The target is a polymerase nucleotidyl transferase domain-containing protein from the Patescibacteria group.

Target sequence: MISLRSKISQKILNLFFLNEGSDFYVNELANLIGEDPANVHKKLNQFAEEGLLAGEFRGKERYFSLVKDYPFLKEYKKIVLKGFGIERMIKEKVGKLEGVESVIIFGSYAKDKLSGGSDIDILVIGDFNSIDLQKILLEVQKLSNREINSVEMTKEEFDRRKRGDDAFLKDILDKEYIKVL

Starting minibinder sequence: MEDNKIIIALKILKNKNGKVIYASLRKVTKKEAEKEAKKELEEKAKEIAPDEDGPAISYEILEELN

The two are predicted to dock like this:
Amino acid sequence: MISLRSKISQKILNLFFLNEGSDFYVNELANLIGEDPANVHKKLNQFAEEGLLAGEFRGKERYFSLVKDYPFLKEYKKIVLKGFGIERMIKEKVGKLEGVESVIIFGSYAKDKLSGGSDIDILVIGDFNSIDLQKILLEVQKLSNREINSVEMTKEEFDRRKRGDDAFLKDILDKEYIKVL
Amino acid sequence: MEDNKIIIALKILKNKNGKVIYASLRKVTKKEAEKEAKKELEEKAKEIAPDEDGPAISYEILEELN
Repeated sequence: MISLRSKISQKILNLFFLNEGSDFYVNELANLIGEDPANVHKKLNQFAEEGLLAGEFRGKERYFSLVKDYPFLKEYKKIVLKGFGIERMIKEKVGKLEGVESVIIFGSYAKDKLSGGSDIDILVIGDFNSIDLQKILLEVQKLSNREINSVEMTKEEFDRRKRGDDAFLKDILDKEYIKVL
Repeated sequence: MEDNKIIIALKILKNKNGKVIYASLRKVTKKEAEKEAKKELEEKAKEIAPDEDGPAISYEILEELN
């Protein structure tokens, strides 16, 4: 039985489920999730012993990837991503930044959360420090191994452009989006 | 491989008043990071703020992955 109790397991599984088809070597993964390489390697070996991951050597590094036909993989993915995925990361981390009023995820991630390789497009509304936002988003990018694009507006600018039927905002609001905050 | 080191590049688009209106965090090779920044940000300026006069473009490398 795969355990979801440890933070390191949650981060590892998040990374793999957000990047299906990708492989990672131990030190690369440890650096991305900010964990000790020995602990990461131990956990990767446990997942490989359980059949969730496959490991193989390429040159000097051992690479790990998801086993596509692992039993109940889709169910595990839903649990991990809903409980510990991008939406929760953004809500918890960006929500702590002073001056943020709203955050909307839009674009391809909002349409199909499960497609691999999609950028994460967000609209951040409020009066906040842009550098502090980018530091937070860098952490989310590392934990997800997904590229993040952010558009920034004040609440006044958002409301004005929305009333004016702005093409950019209309495109976002007329399609699927996820209001996170 | 070291020639294909992947970095995380922060690319910033500001309007003429110096306000950040768009940023991207890109996982790219070091060789590609500078080459594509201007094109991406010019395209985004047209999409996000088509009526604004030529916004300032800035580019920064935040971190390298080894």

All structures and changes in binding described here are computed predictions, and none has been checked by experiment.

## Trial 1: Ser24→Lys/Glu63→Arg

The binder with Ser24→Lys/Glu63→Arg is expected to bind less avidly than the starting design, which remains the parent sequence. On binder strand 2, Ser24 only grazes target Ile148 and Asn149, whereas lysine lies against Glu147 and Asn149 and forms a salt bridge with Asp119. Binder Ala23 also gains a backbone hydrogen bond to target Ser150. Position 63, on strand 3, has no stable contact in either model, so the contacts do not explain the loss.

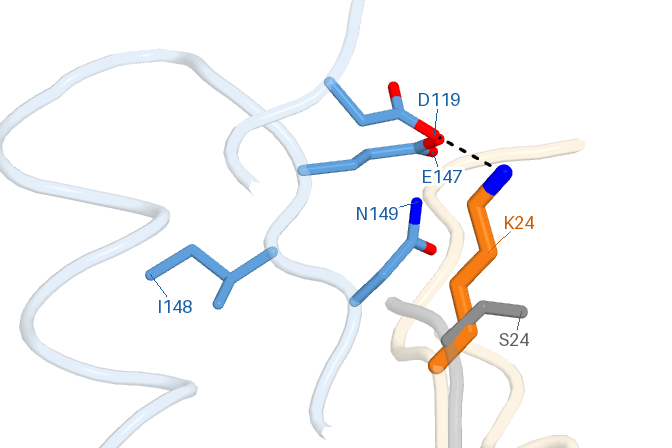
Ser24→Lys, with the old side chain in gray, the new one in orange, and target Asp119, Glu147, Ile148 and Asn149 in blue. In every panel, a dashed line is a polar contact in that particular model; some don't hold up in repeat predictions, and the text doesn't count them.

## Trial 2: Leu10→Glu

With Leu10→Glu, predicted binding weakens sharply. Leu10, on binder strand 1, rests against target Gln134. The mutant cannot be placed reliably on the target, so its contacts are unknown. A plausible reason for the loss is the cost of putting a charge where a nonpolar side chain was packed.

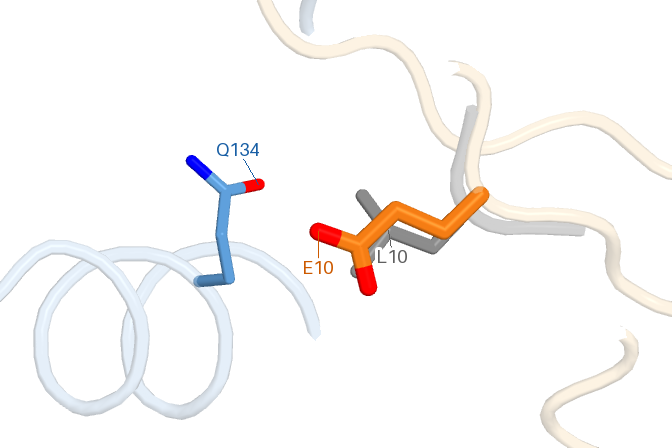
Leu10→Glu, shown with target Gln134.

## Trial 3: Leu25→Ile

The Leu25→Ile variant is predicted to be a better binder than the parent sequence. On binder strand 2, Leu25 contacts target Leu137 and Leu138 and shares a backbone hydrogen bond with Ile148. Isoleucine retains only the Leu138 contact but adds target Gln141, while binder Ala23 gains a backbone hydrogen bond to target Ser150. Isoleucine branches at its β-carbon and favors extended backbones, which may seat the strand better. The mutation is carried forward.

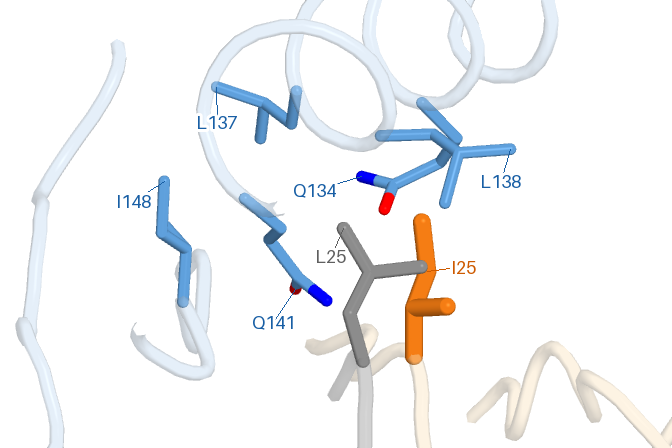
Leu25→Ile among target Gln134, Leu137, Leu138, Gln141 and Ile148.

## Trial 4: Ile7→Val

The binder with Ile7→Val is expected to bind about as avidly as the parent sequence. Neither residue at this strand 1 position makes lasting contact with the target, which fits the small effect of removing one carbon. The parent sequence keeps Ile7.

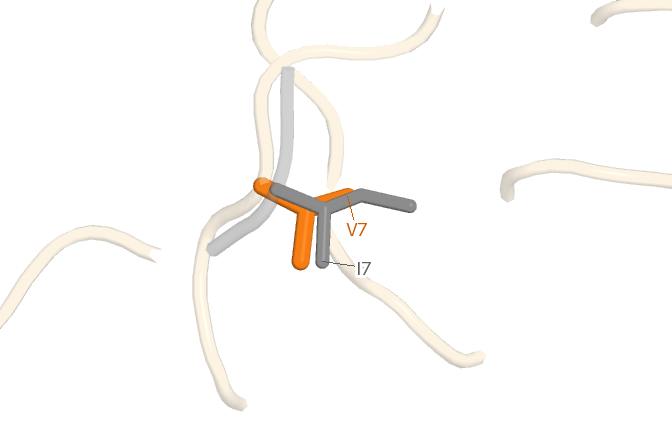
Ile7→Val, with no target residue near enough to draw.

## Trial 5: Glu60→Asp/Glu63→Asp

With Glu60→Asp/Glu63→Asp, computed binding weakens. Both positions lie on binder strand 3, and position 60 has no steady partner before or after. In the current parent sequence, Glu63 forms a salt bridge with target Lys142, which Asp63 loses. Aspartate keeps the charge but is one methylene shorter, so insufficient reach is a likely cause, although Asp60 may contribute.

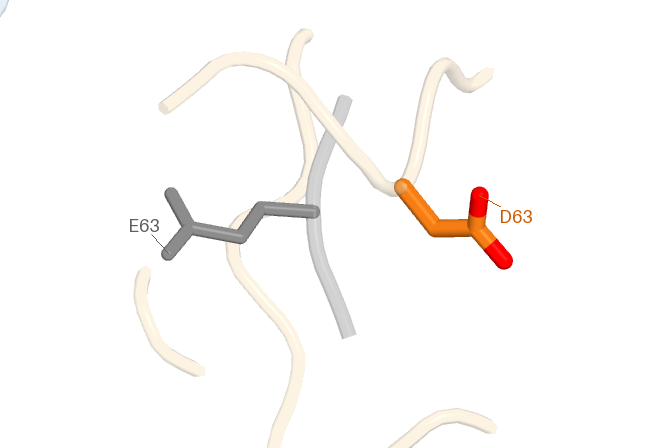
Glu63→Asp, with the old binder overlaid on the new pose and no target residue near enough to draw.

## Trial 6: Ile8→Glu/Glu63→Leu

The Ile8→Glu/Glu63→Leu variant is predicted to be a far worse binder than the parent sequence. Position 8, on binder strand 1, brushes target Leu138 in both models, but now brings a charge beside that nonpolar residue. Leu63 loses the salt bridge to target Lys142, and binder Ile25 no longer packs against target Gln141. This trial cannot separate the two mutations.

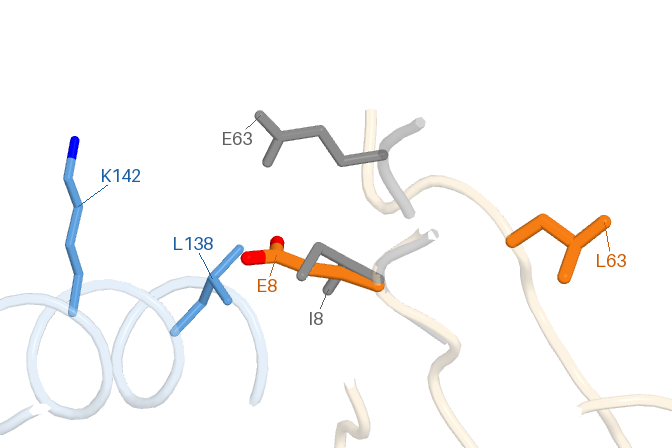
Ile8→Glu/Glu63→Leu, shown with target Leu138 and Lys142.

## Trial 7: Ile8→Val/Ile21→Leu

The binder with Ile8→Val/Ile21→Leu is expected to bind less avidly than the parent sequence. Val8 meets target Leu138 more fully than Ile8 does, and Leu21, on binder strand 2, preserves the backbone hydrogen bond with target Glu152. These contacts offer no reason for the decline. Losing β-branching at position 21 might loosen the strand, but neither mutation is tested alone.

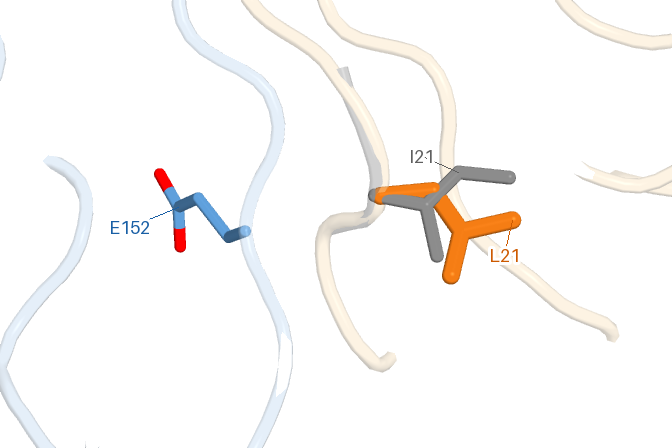
Ile21→Leu beside target Glu152.

## Trial 8: Val20→Ala/Glu63→Asp

With Val20→Ala/Glu63→Asp, modelled binding weakens. Val20, in a binder loop, sits against target Ser130 and Glu152, which the smaller alanine hardly reaches. Asp63 again misses the salt bridge with target Lys142. Either loss could matter, and a new contact between binder Leu65 and target Lys135 apparently does not compensate.

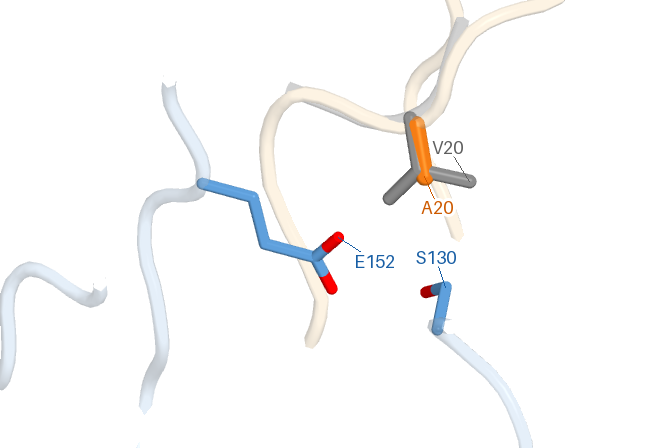
Val20→Ala beside target Ser130 and Glu152.

## Trial 9: Arg26→Lys

The Arg26→Lys variant is predicted to be a worse binder than the parent sequence. On binder strand 2, both residues form salt bridges with target Asp119 and Glu147 and lie along Glu147. Only arginine also hydrogen-bonds to target Asn149, although binder Ser24 picks up a bond to that residue in the mutant. Charge alone seems insufficient: arginine's broad guanidinium group probably serves this polar cluster better than lysine's compact amine.

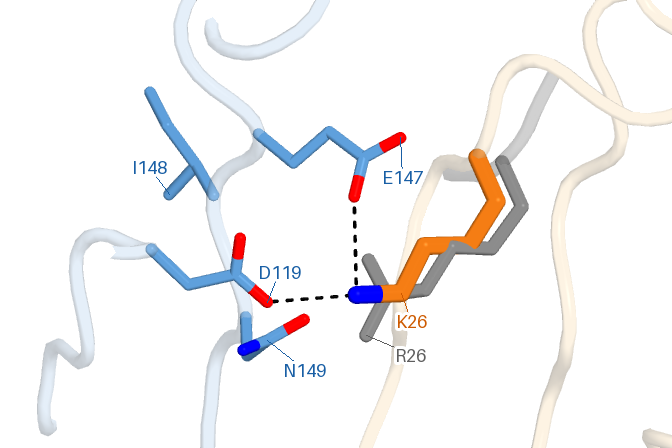
Arg26→Lys among target Asp119, Glu147, Ile148 and Asn149.

## Trial 10: Ile8→Leu/Ala33→Val

The binder with Ile8→Leu/Ala33→Val is expected to bind more avidly than the parent sequence. Leu8, like Ile8, only skims target Leu138, and position 33, on binder helix 1, has no persistent target contact with either side chain. The contacts leave the gain unexplained. Better packing within the binder is possible, but neither mutation can be credited alone. Both join Ile25 in the parent sequence.

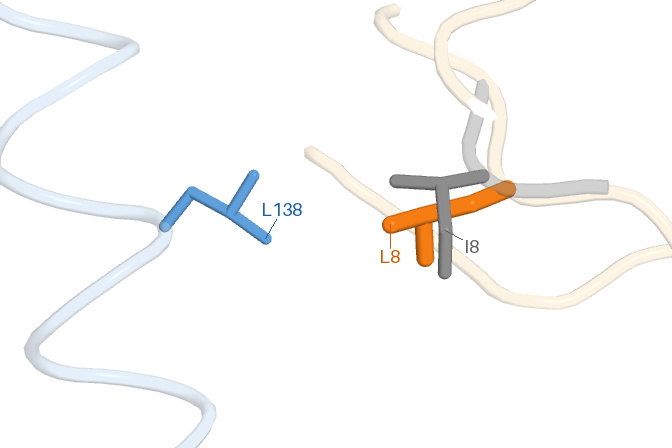
Ile8→Leu beside target Leu138.

## Trial 11: Leu8→Phe

With Leu8→Phe, predicted binding weakens. The larger ring presses against target Leu138 and Lys142, and binder Leu62 also comes to rest on target Leu138. Elsewhere, binder Glu47 loses its contact with target Phe168. The added bulk may shift the binder, gaining local contact at the expense of the fit along helix 1.

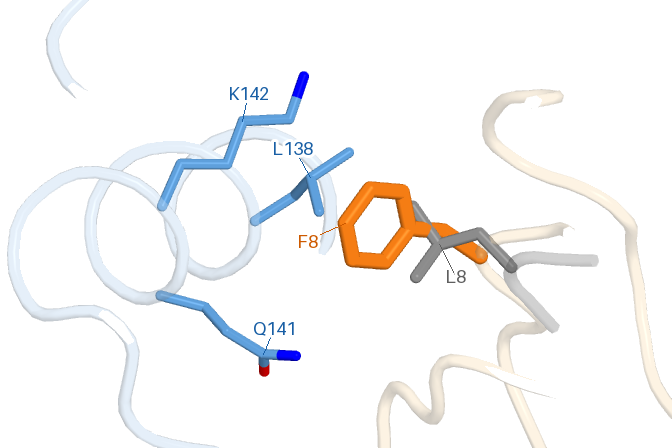
Leu8→Phe, shown with target Leu138, Gln141 and Lys142.

## Trial 12: Ile25→Tyr

The Ile25→Tyr variant is predicted to be a much worse binder than the parent sequence. Binder Ile25 now nestles against target Gln134 and Leu138 and makes a backbone hydrogen bond to Gln141. Tyrosine keeps only the Leu138 contact. The salt bridge from binder Glu63 to target Lys142 also disappears, while binder Ser24 gains a hydrogen bond to target Asn149. The ring is probably too large to sit neatly against this target helix.

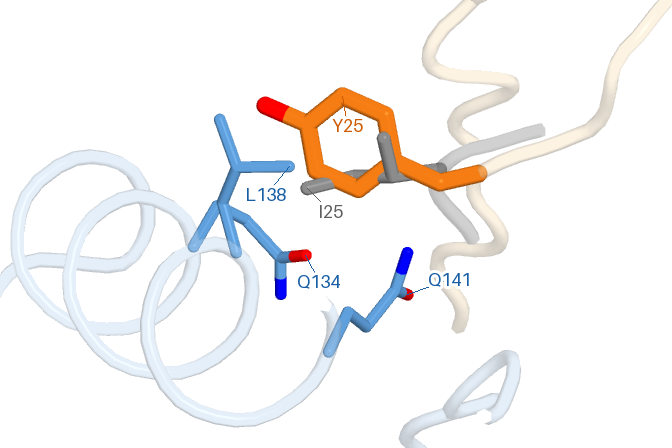
Ile25→Tyr beside target Gln134, Leu138 and Gln141.

## Trial 13: Glu63→Leu

The binder with Glu63→Leu is expected to bind far less avidly than the parent sequence. Uncharged leucine cannot pair with target Lys142 and finds no other lasting contact. This single mutation suggests that the salt bridge matters, in agreement with both Asp63 variants. It could account for trial 6 by itself, and it raises the possibility that charge reversal at position 63 contributes in trial 1, even though the starting model lacks the bridge.

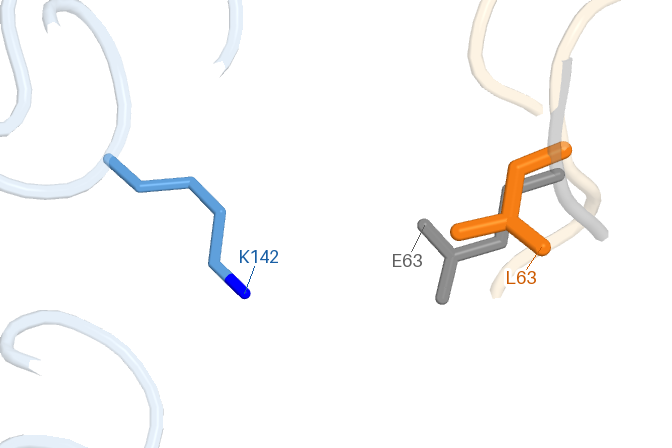
Glu63→Leu, shown with target Lys142.

## Trial 14: Leu8→Val/Glu63→Leu

With Leu8→Val/Glu63→Leu, computed binding weakens greatly. Binder position 8 keeps its glancing contact with target Leu138, while position 63 again loses target Lys142. Since Leu63 alone produces a large predicted loss, this trial shows only that Val8 does not rescue it.

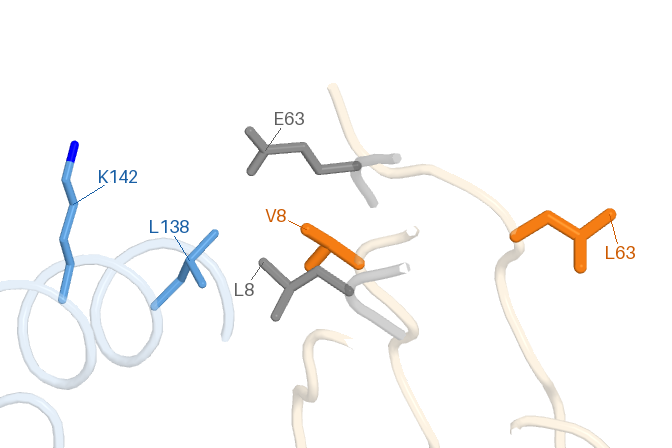
Leu8→Val/Glu63→Leu, shown with target Leu138 and Lys142.

## Trial 15: Ile21→Asn/Tyr22→His

The Ile21→Asn/Tyr22→His variant is predicted to be a far worse binder than the parent sequence. On binder strand 2, Ile21 pairs its backbone with target Glu152, while Tyr22 both leans on target Asn149 and hydrogen-bonds to it. The mutant yields no trustworthy binding geometry. Asparagine favors strands less than isoleucine does, and histidine lacks tyrosine's reach, so either could disturb pairing with the target strand.

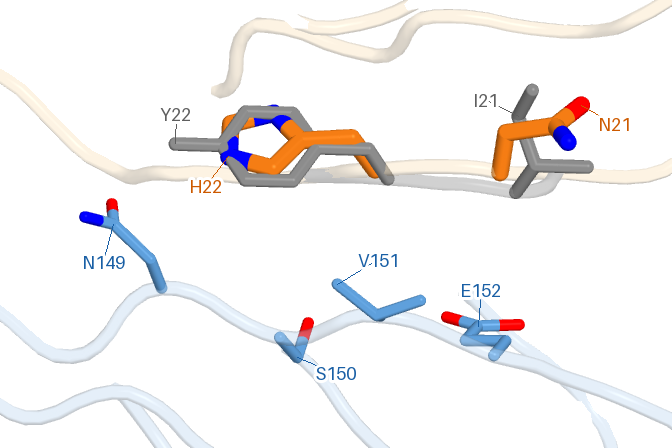
Ile21→Asn/Tyr22→His along target Asn149, Ser150, Val151 and Glu152.

## Trial 16: Val20→Asn/Ala23→Tyr

The binder with Val20→Asn/Ala23→Tyr is expected to bind much less avidly than the parent sequence. Asn20 loses target Ser130 and only grazes Glu152. On binder strand 2, Tyr23 keeps alanine's contact with target Gln134 and its backbone pairing with Ser150, but drops the additional hydrogen bond to Ser150. It also hydrogen-bonds to target Ser130 and lies against Ser130 and Glu152, while binder Tyr22 gains contact with target Val151. Tyr23 thus takes over the former partners of Val20 and may crowd the site, though the polar Asn20 could equally be responsible.

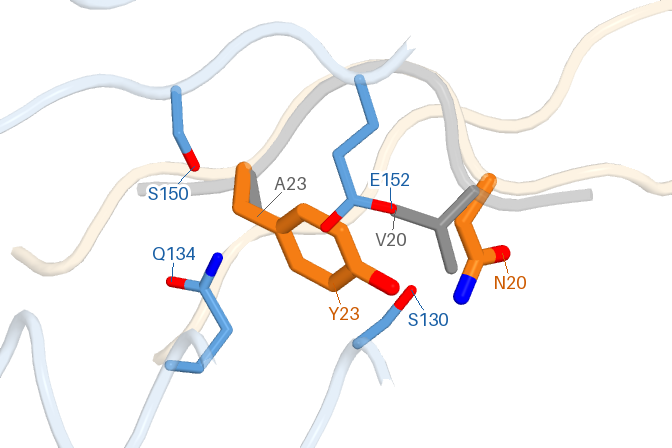
Val20→Asn/Ala23→Tyr among target Ser130, Gln134, Ser150 and Glu152.

## Trial 17: Ile25→Thr/Ile48→Val

With Ile25→Thr/Ile48→Val, modelled binding weakens sharply. Thr25 touches target Gln141 but gives up the backbone hydrogen bond to it and the packing against Gln134 and Leu138. On binder helix 1, Val48 preserves isoleucine's contacts with target Val151 and Phe168 and its backbone hydrogen bond to Arg161. Binder Ala23 loses its additional bond to target Ser150, and binder Glu52 approaches the like-charged target Glu157. The contacts point toward threonine, which is β-branched but smaller and more polar, although the mutations are not separated.

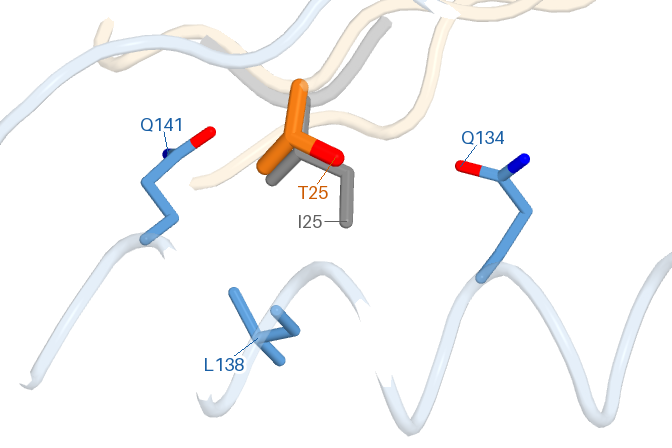
Ile25→Thr beside target Gln134, Leu138 and Gln141.

## The best design

The best design comes from trial 10 and carries Ile8→Leu/Leu25→Ile/Ala33→Val. It is predicted to bind far better than the starting design, and its interface is modelled with confidence.

Final sequence: MEDNKIILALKILKNKNGKVIYASIRKVTKKEVEKEAKKELEEKAKEIAPDEDGPAISYEILEELN

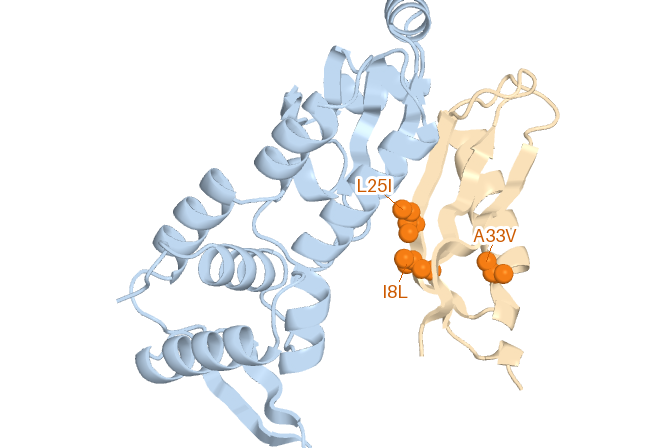
The whole complex, with the target in pale blue, the binder in pale orange, and the Ile8→Leu/Leu25→Ile/Ala33→Val side chains as orange spheres.

## What this target wants from a binder

The predictions favor a binder strand that pairs with the target's strand, through the backbones of binder Ile21 and Ala23 and target Glu152 and Ser150. On that strand, they favor a nonpolar, β-branched Ile25 against target Gln134 and Leu138, and arginine over lysine at position 26, facing target Asp119, Glu147 and Asn149. Val20, Ile21, Tyr22 and a small Ala23 appear worth keeping, though each is changed only alongside another mutation.

Around this strand, the models favor nonpolar Leu10 against target Gln134 and the long, acidic Glu63 reaching target Lys142. Binder Glu47 and Ile48 cover target Phe168, with Ile48 also engaging target Val151 and Arg161. Binder Leu8 and Val33 are favored as a pair despite little direct contact.

The predictions argue against an acid at position 10, aromatic bulk at positions 8 and 25, and removing the charge or, probably, shortening the side chain at position 63. Added contacts alone are a poor guide, since several variants that gain them are predicted to bind less well.